Interviewer: A tryptophan in a loop, right beside a phenylalanine, stands out at this site on the DUF7673 domain-containing protein from Paraburkholderia.

The target sequence is MSTHDPFAAFMNKVLRGYPHNQSLIDEGRVALRRLYEFALGDTGESCVIAMVLLGLYDATRFPLPVQELRMLDRTLIDDVLRVLRMDLLAGSANIHHYFWGGEKIFEHLAKFWDFGE

The starting minibinder, 84 residues long, is SREFIESLSDEEFEELLKMVEDYQEIMENKYQELREEGADSEESSKGMKKVYREFLKEHGYTSKEFVRLYLDVMEVAQERENNQ

Modelled complex:
């Protein structure tokens, strides 16, 4: 029924005029998974990635000093940007909803690093 | 892999889920122990990472391998819950 609706066709065109939401979500979820795997490391970069993810999860508890991103190598910053594009441009849900069981997963990361909240 | 997890019987998956839950309990218990000891954030984080590394060594996983397994198991568990 709505496949011939001119307004629906227009709205689809508008959404395609901004970055494709589904493509952003698909790329962002894969990047998010890679970043989480990296965040359970023990390097300075792992610490920064953990701060990024927790900051997107709960900025009140986990403020992110944005300048810390400058220490990330190119591959890591590219994945951070993919997650940010998903979260800011395509997402209608908080970042932990892109993981199944996501609240538990993010709270585990918070305890792993224990940033002194 | 995700395909491996999806191929398991219900009983086999429940055993794997139990291992993941036991891991979570080990880490939670260590976290509470460190807080009771009055460890500061740096001491607590180091203690948590030590227990994590010991768990990986005991089971023969790299961190990347275990995290992938952990995330795959959690994903399948949620899907089974959603289908009920």
């Amino acid at each position: 029924m709505s496949t011939h609706d001119p307004f629906a066709a227009f709205m689809n065109k508008v959404l395609r005029g901004y970055p494709h939401n589904q493509s952003l979500i698909d790329e962002g979820r894969v990047a998010l998974r890679r970043l989480y795997e990296f965040a359970l490391g023990d390097t300075g970069e792992s610490c920064v990635i953990a701060m990024v993810l927790l900051g997107l999860y709960d900025a009140t508890r986990f403020p992110l000093p944005v300048q810390e991103l400058r220490m990330l190598d190119r591959t890591l910053i590219d994945d951070v940007l993919r997650v940010l594009r998903m979260d800011l441009l395509a997402g209608s849900a908080n970042i932990h909803h892109y993981f199944w069981g996501g609240e538990k997963i993010f709270e585990h990361l918070a305890k792993f690093w224990d940033f002194g909240e | 892999s995700r395909e491996f997890i999806e191929s398991l019987s219900d009983e086999e998956f429940e055993e794997l889920l139990k291992m993941v839950e036991d891991y979570q309990e080990i880490m939670e218990n260590k976290y509470q122990e460190l807080r009771e000891e009055g460890a500061d954030s740096e001491e607590s984080s180091k203690g948590m990472k030590k227990v994590y590394r010991e768990f990986l060594k005991e089971h023969g996983y790299t961190s990347k391998e275990f995290v992938r397994l952990y995330l795959d198991v959690m994903e399948v568990a949620q899907e089974r819950e959603n289908n009920q």

How does it meet that tryptophan?

Designer: All the structures and outcomes here are computed, not measured. The binder's fourth helix lies along the target's Trp100, Arg33, Tyr36 and Ile105, while its second and third helices meet the stretch from His108 to Gly116. Each variant is compared with the baseline, the best design so far.

Interviewer: The binder's Lys49, in helix 3, touches the target's Asp42, Phe112 and Trp113. Does K49V weaken or strengthen the grip?

Designer: It strengthens the predicted grip and becomes the baseline. Valine keeps those neighbours, while the binder's Tyr52 gains a backbone hydrogen bond to the target's Leu40. A compact hydrophobic group probably suits the aromatic rings better than a long, charged one.

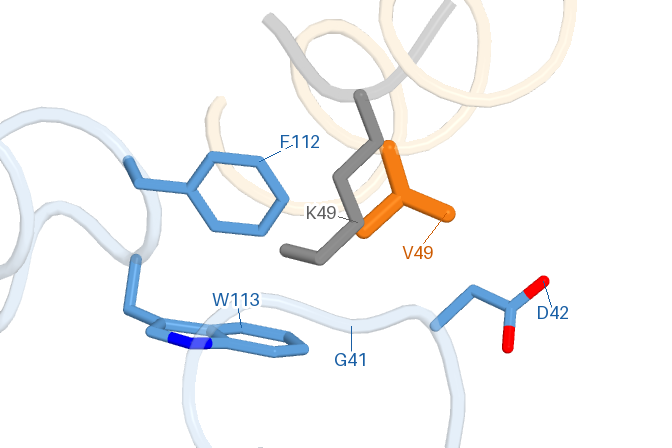
K49V beside the target's Gly41, Asp42, Phe112 and Trp113, with the old side chain gray, the new one orange and target residues blue. These views use one predicted model apiece and draw its polar contacts as dashes; some don't hold up in repeat predictions, and the text doesn't count them.

Interviewer: The binder's Tyr31, in helix 2, rests against the target's Lys111 and Asp114. True or false: Y31I would outperform the baseline.

Designer: False, it is predicted to underperform badly. No reliable binding arrangement emerges. Isoleucine may be too short and nonpolar for these charged neighbours.

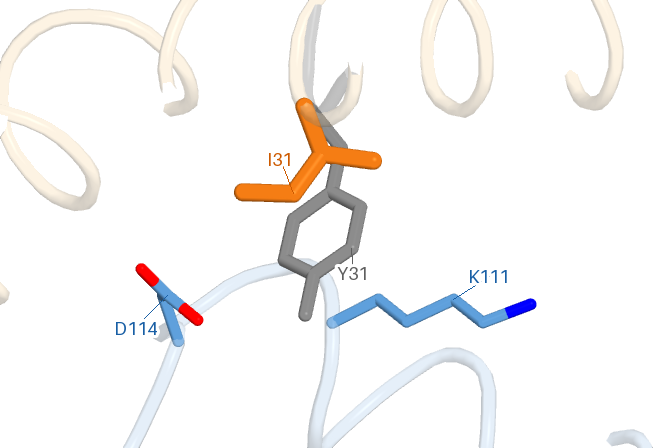
Y31I with the target's Lys111 and Asp114.

Interviewer: The binder's Arg35 grazes the target's Asp114, and its Ser63, in helix 4, hydrogen-bonds to the backbone of the target's Leu40. How does R35F with S63V change binding?

Designer: It erodes predicted binding. Phe35 finds no lasting partner, Val63 only skims the Leu40 loop, and the binder's Ser44 and Ser45 lose hydrogen bonds. Removing the serine hydroxyl may matter, but either substitution could be responsible.

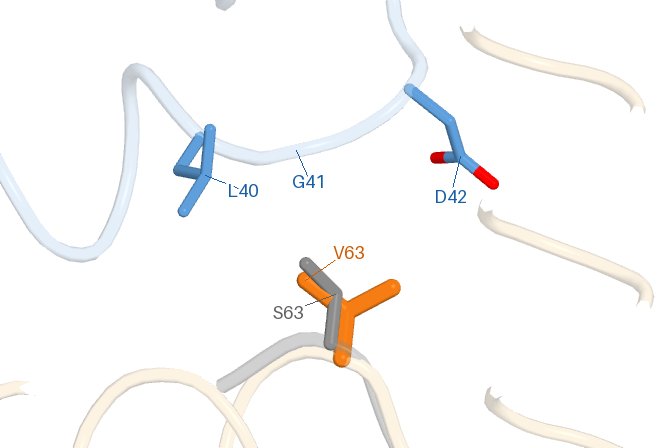
S63V with the target's Leu40, Gly41 and Asp42.

Interviewer: The binder's Tyr70, in helix 4, lies against the target's Leu40 and His108. Is the grip weaker or stronger with Y70K?

Designer: Weaker, by prediction, and the complex has no dependable structure. A flexible, charged chain is probably a poor replacement for a ring between those side chains.

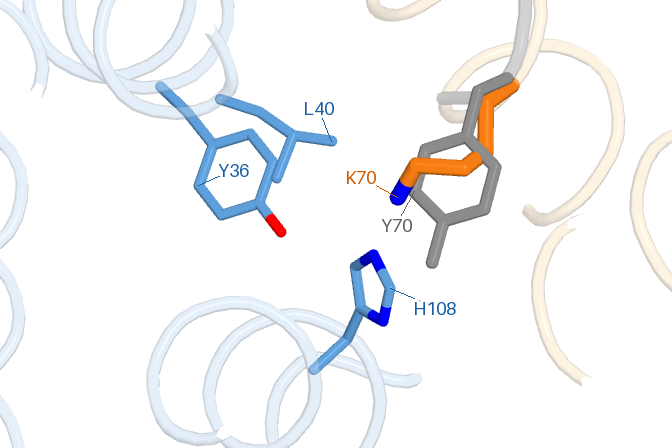
The Y70K variant laid onto the earlier design's pose, with the target's Tyr36, Leu40 and His108.

Interviewer: Next door, the binder's Leu71 touches the target's Arg33, Tyr36, Phe99 and Ile105. True or false: L71F would beat the baseline.

Designer: True, by a large predicted margin, and it is carried forward. Phenylalanine keeps those contacts and also reaches the target's Leu32, so the ring seems to fill this largely hydrophobic pocket more completely. Hydrogen bonds shift in helix 3 too, with the binder's Ser41 and Ser44 now holding the target backbone at Trp113 and Phe112.

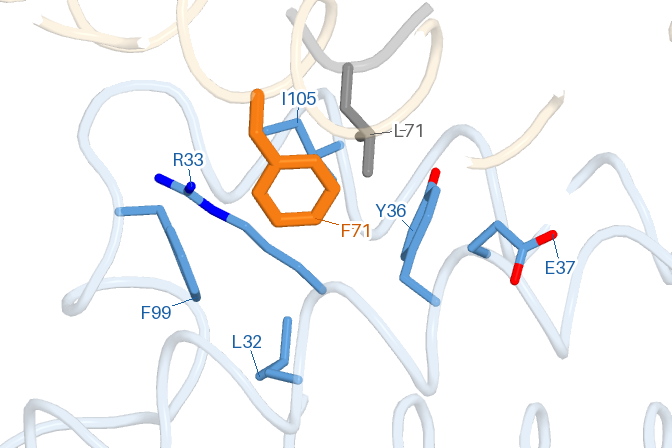
L71F among the target's Leu32, Arg33, Tyr36, Glu37, Phe99 and Ile105.

Interviewer: Besides bonding to Trp113, that Ser41 touches the target's Phe115. What does S41V do to binding?

Designer: It sharply erodes computed binding. Valine still touches Phe115, but its side chain cannot hydrogen-bond, and the bond from the binder's Ser44 goes too. The target's backbone here appears to need a polar partner.

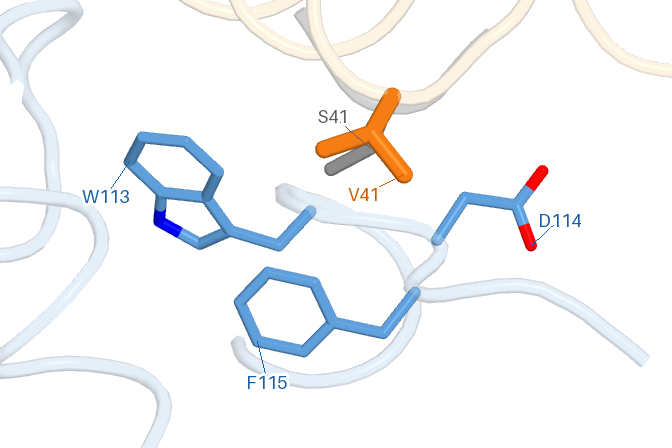
S41V with the target's Trp113, Asp114 and Phe115.

Interviewer: The binder's Met48, in helix 3, leans on the target's Phe112. Does M48L loosen or tighten the grip?

Designer: It loosens the predicted grip greatly, leaving no trustworthy placement. Both residues are hydrophobic, so the ring may call for methionine's longer, unbranched shape.

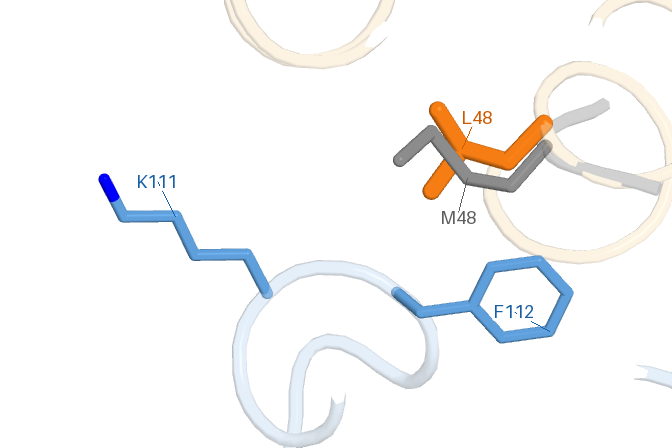
M48L with the target's Lys111 and Phe112.

Interviewer: In helix 4, the binder's Glu75 and Glu79 both touch the target's Trp100, and Glu75 forms a salt bridge with its Arg29. True or false: E75S with E79W would outperform the baseline.

Designer: True, the pair is predicted to do better, and both substitutions stay. Each new residue touches Trp100, though the salt bridge is gone. An aromatic partner with less charge nearby may suit that tryptophan, but neither substitution can take the credit alone.

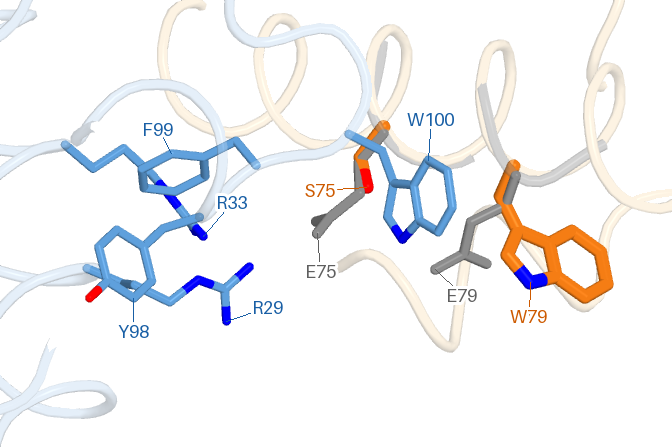
E75S and E79W with the target's Arg29, Arg33, Tyr98, Phe99 and Trp100.

Interviewer: Return to the binder's Tyr31, against the target's Lys111 and Asp114. How does Y31R change binding?

Designer: It leaves predicted binding about as is, so the baseline keeps tyrosine. Arginine touches Asp114 and hydrogen-bonds to the backbone of Lys111 and Phe112, but the binder's Ser41 and Ser44 lose their bonds. Given the isoleucine result, this position seems to want length and a polar tip.

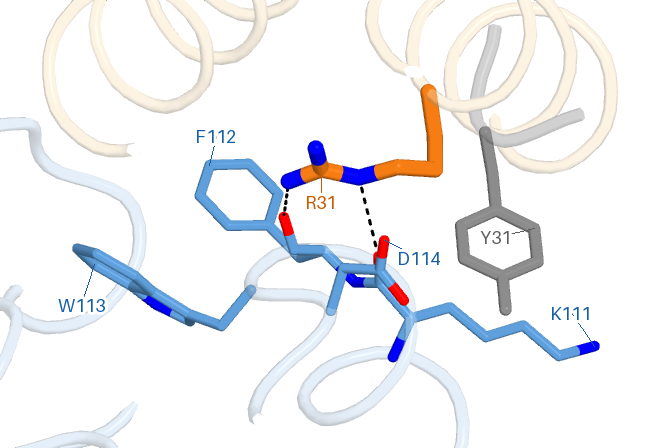
Y31R with the target's Lys111, Phe112, Trp113 and Asp114.

Interviewer: The binder's Val67, in helix 4, sits against the target's Glu37. Does V67Y weaken or strengthen the grip?

Designer: It weakens it greatly in the prediction, which settles on no convincing complex. There is probably too little room for a ring where these helices meet.

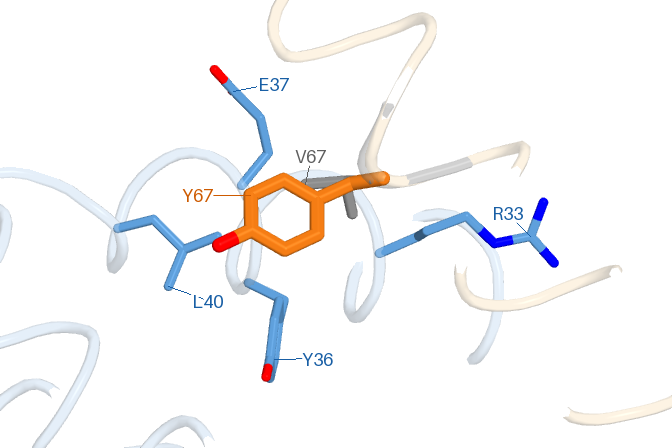
The V67Y variant laid onto the earlier design's pose, with the target's Arg33, Tyr36, Glu37 and Leu40.

Interviewer: The binder's Phe71 occupies its pocket, and its Asn82, further along helix 4, touches the target's Trp100. True or false: F71S with N82R would do better than the baseline.

Designer: False, it is expected to do far worse. Ser71 hydrogen-bonds to the target's Arg33 and touches Phe99 and Trp100, but gives up Leu32, Tyr36 and Ile105. Arg82 makes no stable contact. An emptied pocket is a likely cause, though arginine may contribute.

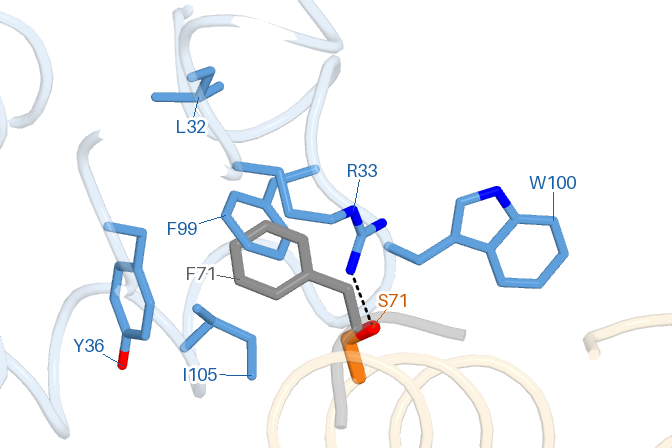
F71S with the target's Leu32, Arg33, Tyr36, Phe99, Trp100 and Ile105.

Interviewer: The binder's Met27, in helix 2, spans the target's His108 and Phe112. What does M27Q do to binding?

Designer: It erodes modelled binding severely. Glutamine keeps His108 but loses Phe112. It is similar in length, so its polar amide probably makes poorer company for that ring.

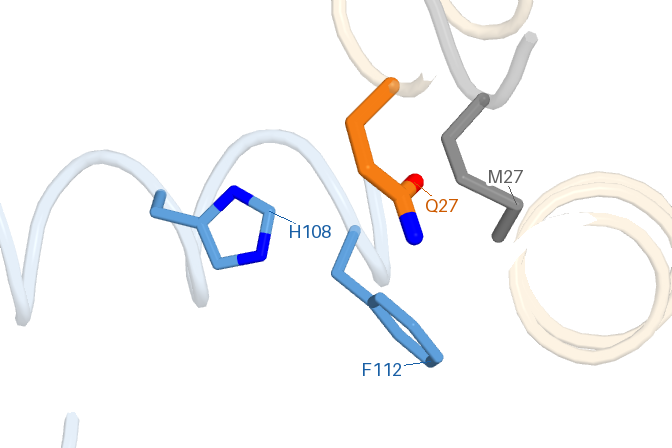
M27Q with the target's His108 and Phe112.

Interviewer: In helix 3, the binder's Ser44 bonds to the backbone of the target's Phe112, and its Arg53 brushes the target's Asp42. Does S44Q with R53S weaken or strengthen the grip?

Designer: It weakens the predicted grip. Gln44 bonds to the backbone of Lys111 instead and touches Trp113 and Asp114, while Ser53 has no regular contact. The shorter serine may fit better at 44, but the contacts don't settle the cause.

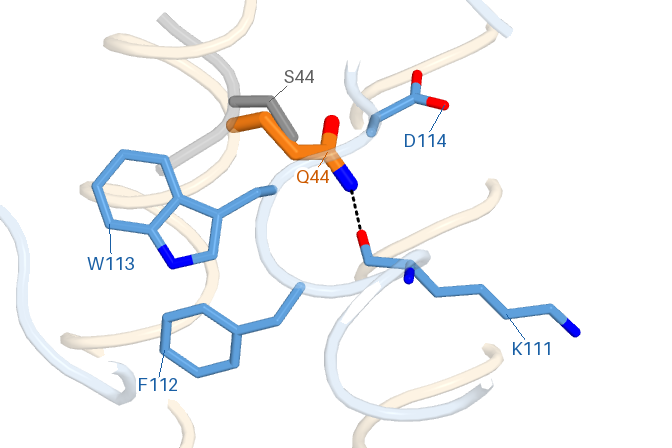
S44Q with the target's Lys111, Phe112, Trp113 and Asp114.

Interviewer: Beside the pocket-filling Phe71, the binder's Asp72 only grazes the target's Arg33. True or false: F71L with D72E would outperform the baseline.

Designer: False, it falls far short in the prediction. Leucine loses the target's Leu32 and Tyr36, while Glu72 stays just as marginal. That agrees with the earlier gain from phenylalanine alone, and points to the missing ring.

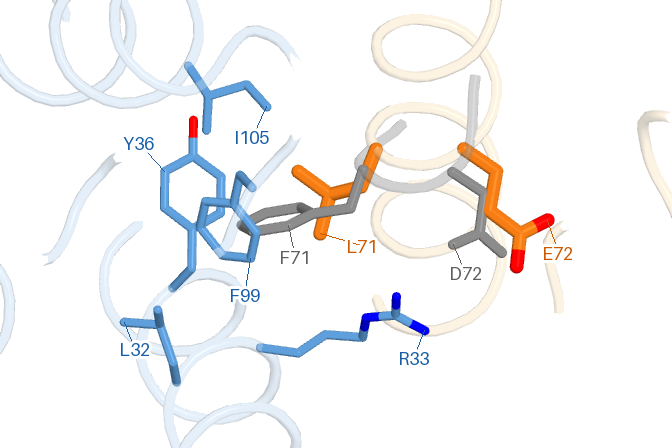
F71L and D72E with the target's Leu32, Arg33, Tyr36, Phe99 and Ile105.

Interviewer: The binder's Met48 touches the target's Phe112, and its Arg68, in helix 4, lies against the target's Arg33, positive beside positive. How does M48T with R68M change binding?

Designer: It erodes predicted binding heavily, and the binder docks differently. Thr48 has no consistent contact, and Met68 ends up against the target's Tyr18, Leu88 and Leu89. As with leucine, losing methionine at 48 may undo the hold on Phe112, though the substitutions can't be separated.

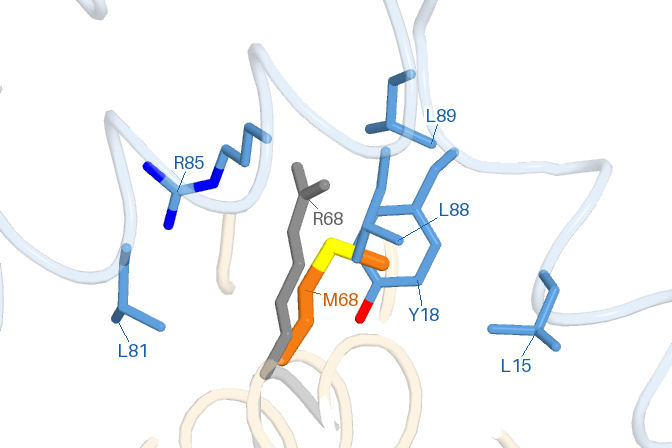
R68M with the target's Leu15, Tyr18, Leu81, Arg85, Leu88 and Leu89, the old binder laid onto the new pose.

Interviewer: The binder still has Arg68 by the target's Arg33, and Asn82 by its Trp100. Is the grip weaker or stronger with R68D and N82D?

Designer: Stronger, as predicted, and this variant becomes the baseline. Asp68 makes a salt bridge and a backbone hydrogen bond with Arg33, while Asp82 keeps touching Trp100. Turning repulsion into attraction is a plausible reason, although the gain belongs to the pair.

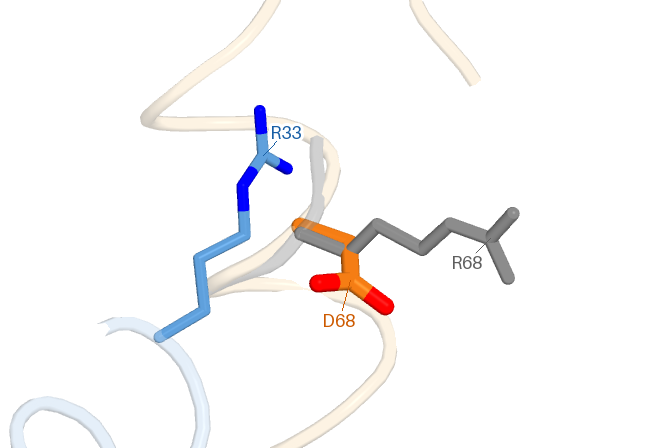
R68D with the target's Arg33.

Interviewer: The binder's Tyr52, in helix 3, covers the target's Leu40, and its Asp68 pairs with Arg33. True or false: Y52G with D68W would beat the baseline.

Designer: False, it is predicted to underperform by a wide margin. Glycine loses Leu40 and may destabilize the helix. Trp68 touches the target's Val30 and Arg33 and keeps the backbone bond, but has no charge for a salt bridge. Either loss could matter.

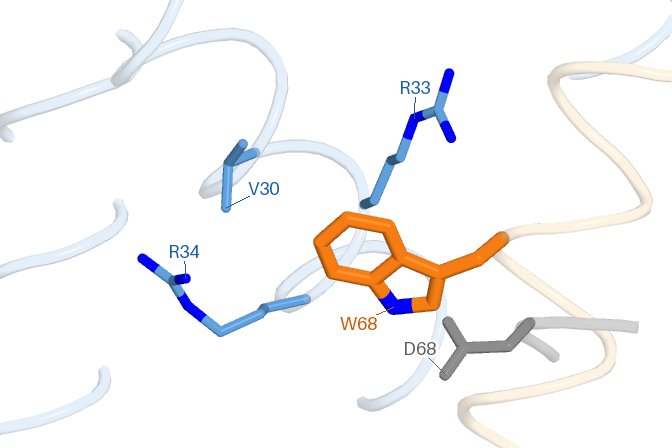
D68W with the target's Val30, Arg33 and Arg34.

Interviewer: The binder's Ser63 now hydrogen-bonds to the target's Glu37, and its Phe71 remains in the pocket. What does S63Y with F71M do to binding?

Designer: It erodes expected binding greatly. Tyr63 loses that bond and only skims the target's Leu40 and Asp42, while Met71 misses Leu32 and Ile105. Both changes plausibly hurt, and again a replacement for phenylalanine covers less of the pocket.

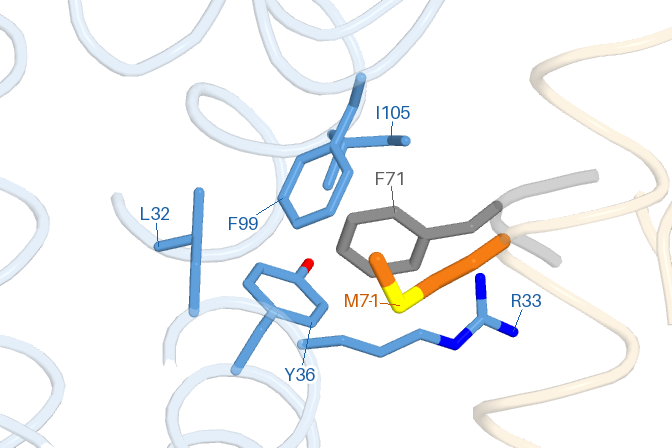
F71M with the target's Leu32, Arg33, Tyr36, Phe99 and Ile105.

Interviewer: Which design comes out best overall?

Designer: The one carrying K49V, R68D, L71F, E75S, E79W and N82D. It is predicted to bind far better than the start, with a confidently modelled interface.

Its sequence is SREFIESLSDEEFEELLKMVEDYQEIMENKYQELREEGADSEESSKGMVKVYREFLKEHGYTSKEFVDLYFDVMSVAQWREDNQ

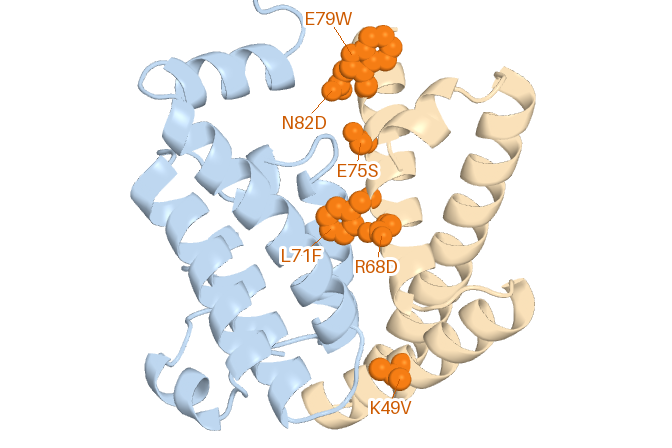
The whole final complex, with the target pale blue, the binder pale orange and side chains that differ from the start as orange spheres.

Interviewer: So what does this target want from a binder?

Designer: The predictions favor phenylalanine at binder position 71, filling the pocket of the target's Leu32, Arg33, Tyr36, Phe99 and Ile105. Around the target's Phe112, they favor methionines at 27 and 48 and valine at 49. Binder position 70 suits tyrosine, 67 a small side chain, and 31 a long one with a polar tip. Serine at 41 supplies a hydrogen bond to the target's backbone.

On evidence from paired substitutions, they also favor aspartate at 68 facing the target's Arg33, and the binder's Ser75, Trp79 and Asp82 around Trp100, while keeping Tyr52, Ser44 and Ser63. They argue against shrinking the side chain at 71, crowding 67, swapping the methionines for branched or polar residues, and stripping the hydroxyls from those serines.